Interviewer: The target is a bacterial DUF3303 domain-containing protein, with this sequence: MLFVVLCNAKGGTSKERTERRMTWKAPEGTKLIGEYWLTNEYPNVVQIIEADNVQLMLNAISDWDDFFDISIYPAITAEEGMKNIQEMMK

The starting nanobody, numbered sequentially along its chain, is: QVQLQESGGGLVQPGGSLRLSCAASGSIGSISGSGWYRQVPGKERELVATIRLLDKTHFADSARGRFTISRGNAKNTVYLQMNNLKPEDTAVYYCWSTILLLRRRSTWGQGTQVTVSS

Modelled complex:
């Protein structure tokens, strides 16, 4: 399952966020597909995470619940979306 | 909606101890993250301690070794045990909590005053 994760940093956590990120690894059953650090005010970070189920994805991002307000969106790729549309048109 | 109520602040002498409590109420899912900030007037809020899923913790350098953070049995209350308090620990202490949902937004308490002086 694929998820888009939007992270809004809590104030005064820049040092702590950076230090934890340097050693953090995505938990087993999850895969970090992409991660983008935005120069905008919010969101500060966007992650694309693949996880075997919703609970594993929630556990993976819980490592960051103290430093970020987090929004999670189930997603599909454009390729998957196009396949689904083509199947419906049969 | 979640509401937070801090308690346990007060006046204490240097070297003393205080235990702050943060109780959550209202429409609650599971709480995934909680913690404490403190603020001295005219300064930005400073992180003190955090606790997150699986009871993983983090402490600011100024708190490490003196403070501990824990959850109550029902996990709707978070405690900050502050030992060996110093005048520099004088501040308003704010708790926050995050609900374990897809859109995880923090809620903040109104603060409790801690004053460390002889």
């Amino acid at each position: 399952m694929l998820f888009v994760v939007l992270c809004n940093a809590k104030g005064g956590t820049s040092k702590e966020r950076t230090e934890r990120r340097m050693t953090w690894k995505a938990p087993e059953g999850t895969k970090l597909i992409g991660e983008y650090w935005l120069t905008n005010e919010y969101p500060n970070v966007v992650q694309i995470i693949e996880a075997d189920n919703v609970q594993l994805m929630l556990n993976a991002i819980s490592d960051w619940d103290d430093f970020f307000d987090i929004s999670i969106y189930p997603a599909i790729t454009a390729e998957e979306g196009m396949k689904n549309i083509q199947e419906m048109m049969k | 909606q979640v509401q937070l109520q801090e308690s346990g602040g007060g006046l204490v002498q240097p070297g003393g101890s205080l235990r702050l409590s943060c109780a959550a109420s209202g429409s609650i899912g599971s709480i995934s993250g909680s913690g404490w900030y403190r603020q001295v007037p005219g300064k930005e809020r400073e992180l003190v301690a955090t606790i997150r899923l699986l009871d993983k913790t983090h402490f600011a350098d100024s708190a490490r070794g003196r403070f501990t953070i824990s959850r109550g049995n029902a996990k709707n209350t978070v405690y900050l045990q502050m030992n060996n308090l110093k005048p520099e620990d004088t501040a308003v202490y704010y708790c926050w909590s995050t609900i374990l949902l897809l859109r995880r937004r923090s809620t903040w308490g109104q603060g409790t005053q801690v004053t460390v002086s002889s």

Designer: None of these binders has been made or tested, so all structures and outcomes are predictions.

Interviewer: One variant combines R52V and S106T. The binder's R52, in CDR2, forms a salt bridge with target D66 and a hydrogen bond to the D63 backbone. Its S106, in CDR3, hydrogen-bonds to target K10 and D69. How does it fare?

Designer: It ranks worse, with no reliable binding pose. Either substitution could be responsible.

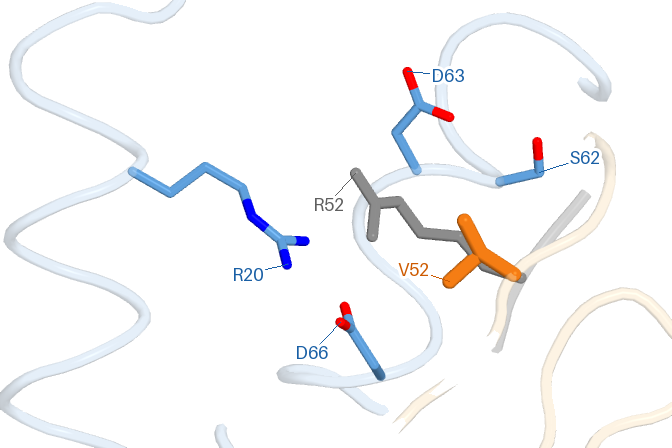
R52V near target R20, D63 and D66, with the old side chain gray, the new one orange and target residues blue. Here and below, any dashes link polar atoms that lie close in one sampled model; the discussion ignores those that don't recur across predictions.

Interviewer: Besides meeting those aspartates, R52 sits near the target's positive R20. What about R52E?

Designer: That ranks far worse, and its placement is uncertain. Any attraction to R20 is probably outweighed by repulsion from D63 and D66.

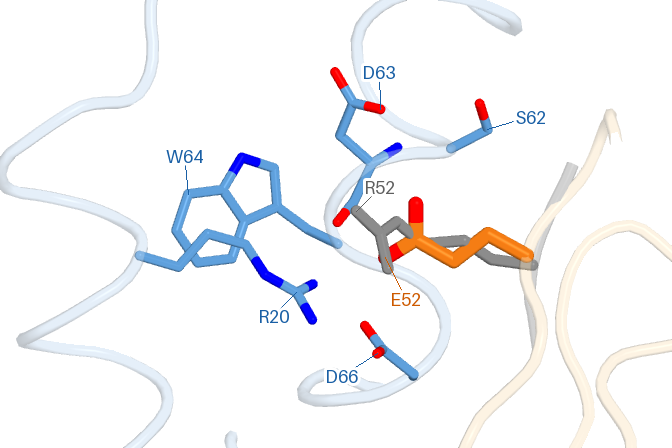
R52E laid onto the earlier pose, near target R20, D63 and D66.

Interviewer: And G33R, where the CDR1 glycine only grazes target D65?

Designer: Worse, without a dependable pose. Arginine could pair with aspartate, but may be too large here.

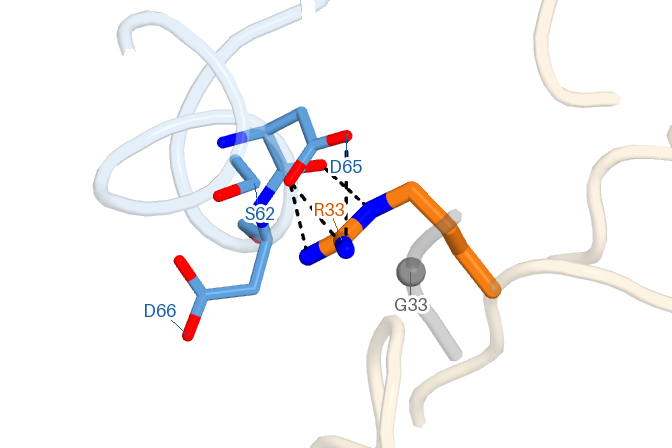
G33R near target S62, D65 and D66.

Interviewer: What if R52Y replaces the arginine bridging to target D66?

Designer: The variant ranks worse and cannot be placed reliably. Tyrosine offers bulk and a hydroxyl, but presumably the positive charge is missed.

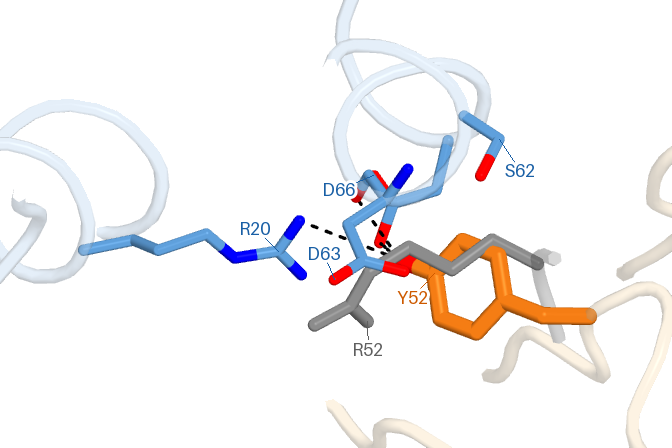
R52Y near target R20, D63 and D66.

Interviewer: Take S32N with G33K. In CDR1, S32 hydrogen-bonds to target D65, which G33 brushes.

Designer: Together they rank far worse, leaving the pose in doubt. Lysine may crowd position 33, as arginine might, though this pair cannot isolate the cause.

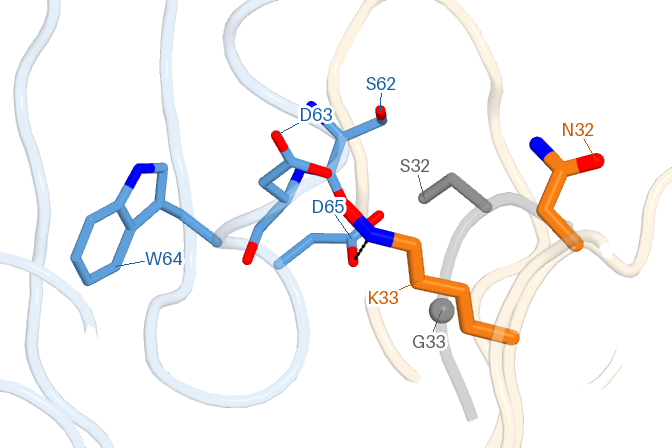
S32N and G33K near target S62, D63 and D65.

Interviewer: How about S106F, at the serine bonded to target K10 and D69?

Designer: It ranks worse, with no trustworthy pose. Phenylalanine lacks the hydroxyl and likely fits poorly between charged residues. The starting sequence remains the working design.

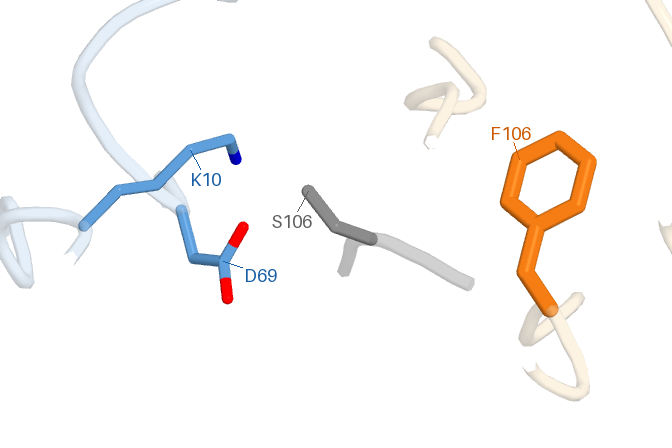
S106F laid onto the earlier pose, near target K10 and D69.

Interviewer: In CDR3, L101 makes only slight contact with target L58. What does L101G do?

Designer: It ranks far better and becomes the working design. Glycine just skims L58 and I72, but the binder's R104 gains contact with target L58 and a hydrogen bond to S62. Removing the leucine may give the loop room or flexibility to settle.

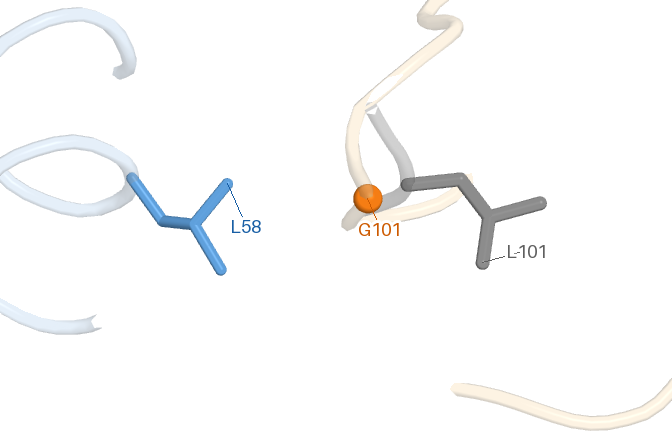
L101G near target L58.

Interviewer: Next is R105I, also in CDR3, where arginine hardly reaches target D69.

Designer: This ranks better and is carried forward. Isoleucine rests against D69, although R104 loses its newly gained contacts. Residues just before it bond to a target strand backbone to backbone, so isoleucine's preference for strands may help.

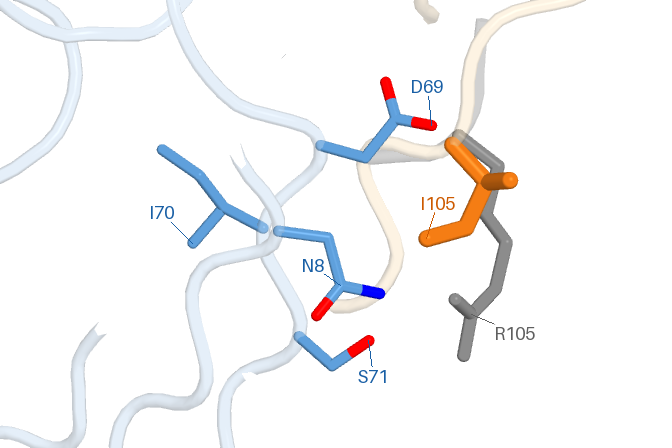
R105I near target D69, I70 and S71.

Interviewer: What about S32T with L102I? S32 now only brushes target D65, while L102 in CDR3 lies against target I72 and shares a backbone hydrogen bond with it.

Designer: The pair ranks worse. T32 still just brushes D65. I102 keeps the backbone bond but loses the packing, and R104 loses a hydrogen bond to the target's L58 backbone. Leucine's shape may fit better, but threonine could share the blame.

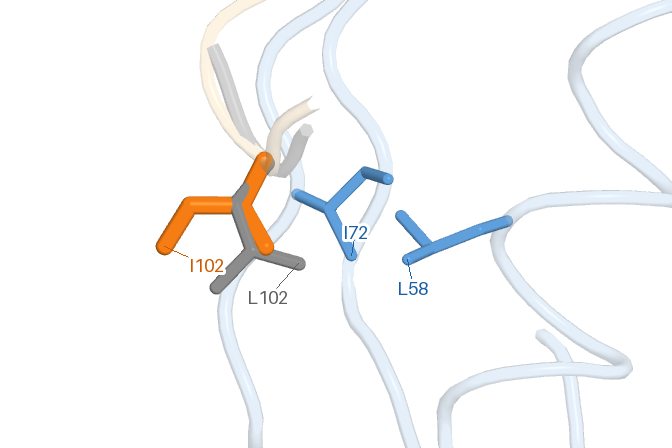
L102I near target L58 and I72.

Interviewer: R52 still bridges to target D66. How does R52E do in this working design?

Designer: Far worse again, with no credible pose. The CDR3 changes apparently cannot offset an acid facing two aspartates.

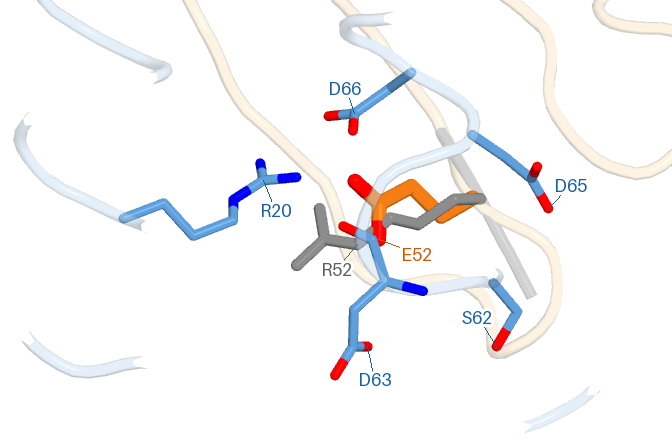
R52E laid onto the earlier pose, near target R20, D63 and D66.

Interviewer: And T98N? That CDR3 threonine lightly contacts target D69.

Designer: It ranks far worse. Asparagine hydrogen-bonds to target K10 and the backbones of D65 and F68, yet R103 loses its packing against target Y73, and R104 against D65. The new bonds may come at the expense of the loop's fit.

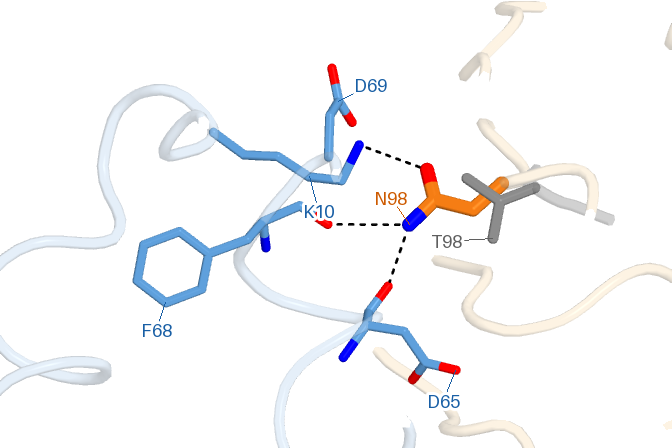
T98N near target K10, D65, F68 and D69.

Interviewer: What happens with R52T, given arginine's contacts with target D63 and D66?

Designer: The result ranks worse. Threonine touches D66 but cannot form the salt bridge. The binder also loses T50's hydrogen bond to D66 and K56's salt bridge to D63, despite new backbone bonds from G33 and L53 to target D65. Arginine seems to support a whole polar network.

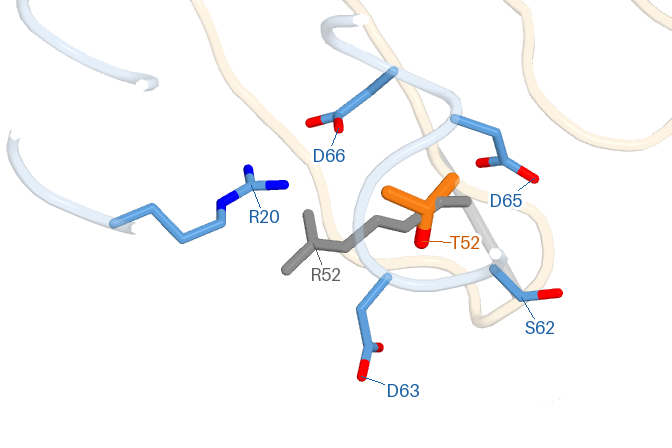
R52T near target R20, D63 and D66.

Interviewer: Consider I105P, replacing the isoleucine that rests on target D69.

Designer: That ranks far worse. The pose shifts, proline scarcely reaches D69, and L102 loses both its backbone bond and its packing with target I72. New CDR1 contacts with D65 do not compensate. Proline's constrained backbone probably disrupts the strand pairing.

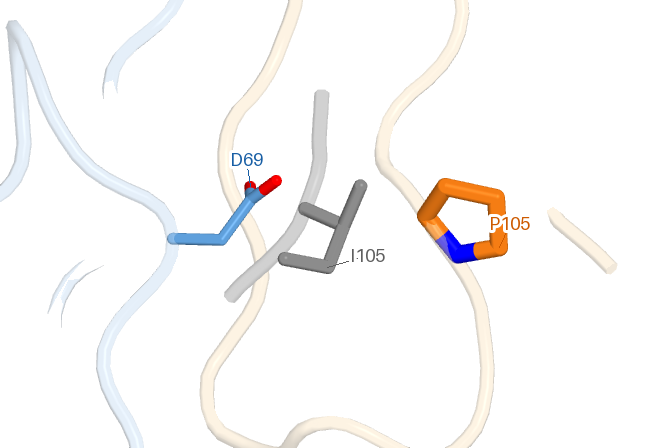
I105P near target D69, with the old binder laid onto the new pose.

Interviewer: And T98Y, at the threonine grazing target D69?

Designer: It ranks far worse, and the pose is unreliable. With asparagine also faring poorly, this site may need something as compact as threonine.

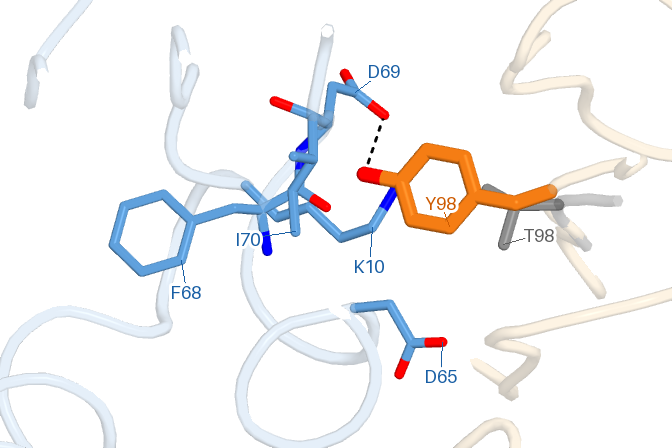
T98Y near target K10, D65, F68 and D69.

Interviewer: What of L102V with R104P? L102 and R104 make backbone bonds to target I72 and I70, respectively, and R104 also forms a salt bridge with D65.

Designer: The combination ranks far worse. V102 now meets target Y73, P104 lies against S71, and both original backbone bonds and the salt bridge disappear. Proline has neither an amide hydrogen nor a charge, making it a likely culprit, but valine's part is unresolved.

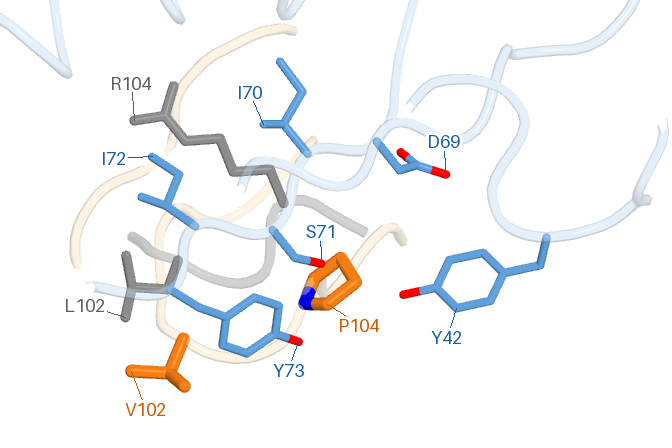
L102V and R104P near target I70, S71, I72 and Y73, with the old binder laid onto the new pose.

Interviewer: Now S32N with G33A, where both old residues only skim target D65?

Designer: This variant ranks better and becomes the working design. N32 hydrogen-bonds to D65 and A33 nestles against it, although R52 and R104 lose their bonds to the backbones of target D63 and L58. Neither substitution earns sole credit. Since N32 also appeared with K33, the contrast suggests that position 33 accepts a methyl group but not a long, charged chain.

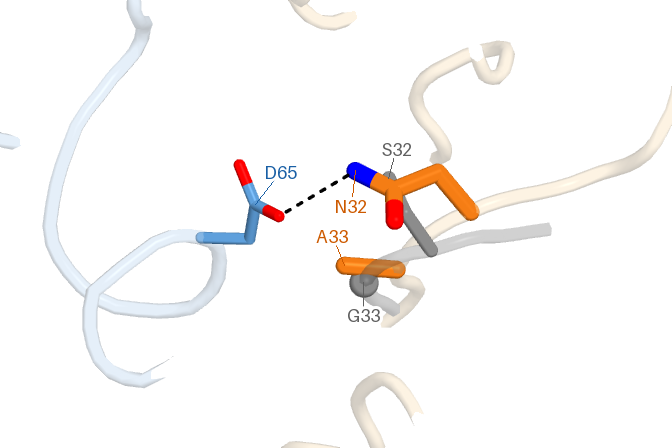
S32N and G33A near target D65.

Interviewer: In CDR2, T50 touches and hydrogen-bonds to target D66. How does T50R fare?

Designer: It ranks worse. Arginine forms salt bridges with D63 and D66, but approaches the like-charged target R20. A33 loses its packing against D65, and framework Y37 trades its bond to the target's G11 backbone for one to the D66 backbone. Repulsion and rearrangement may outweigh the added bridges.

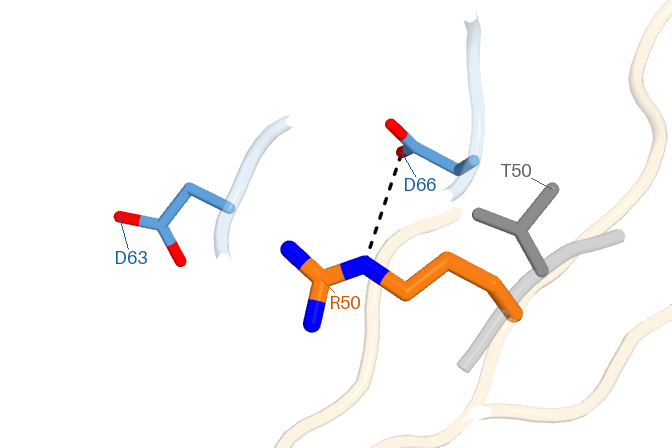
T50R near target D63 and D66.

Interviewer: Which design comes out best overall?

Designer: The one carrying S32N, G33A, L101G and R105I. It ranks far better than the start, and its interface is predicted with confidence: QVQLQESGGGLVQPGGSLRLSCAASGSIGSINASGWYRQVPGKERELVATIRLLDKTHFADSARGRFTISRGNAKNTVYLQMNNLKPEDTAVYYCWSTILGLRRISTWGQGTQVTVSS

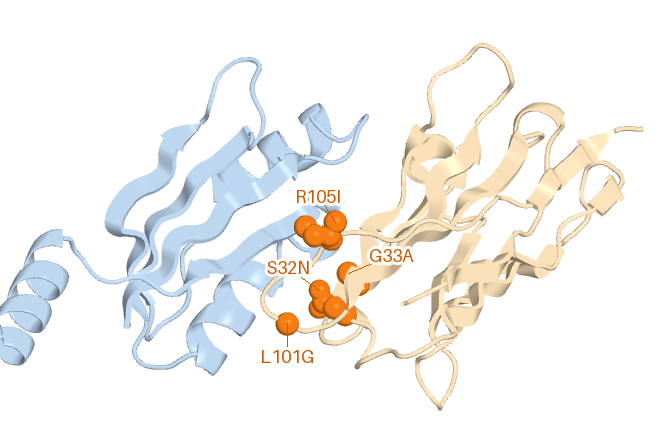
The final complex, with the target pale blue, the binder pale orange and side chains that differ from the start as orange spheres.

Interviewer: So what does this target want from a binder?

Designer: The predictions favor a binder that engages two features. One is the acidic patch of target D63, D65 and D66. It suits binder arginines at 52 and 104, lysine at 56, hydrogen-bonding residues such as T50 and N32, and a small residue at 33.

The other is the target strand from D69 to Y73. There the models favor backbone pairing through binder L102 and R104, glycine at 101, isoleucine at 105, and a small polar serine at 106 to reach target K10 and D69. Binder Y37, H58, D61 and W96 complete the modelled interface around target K10, G11, K15 and E16, though none of them was varied.

The predictions argue against replacing R52, especially with an acid, placing bulky residues at 33, 98 or 106, and putting proline in the paired stretch of CDR3. Extra hydrogen bonds or salt bridges appear to help only when the surrounding contacts can accommodate them.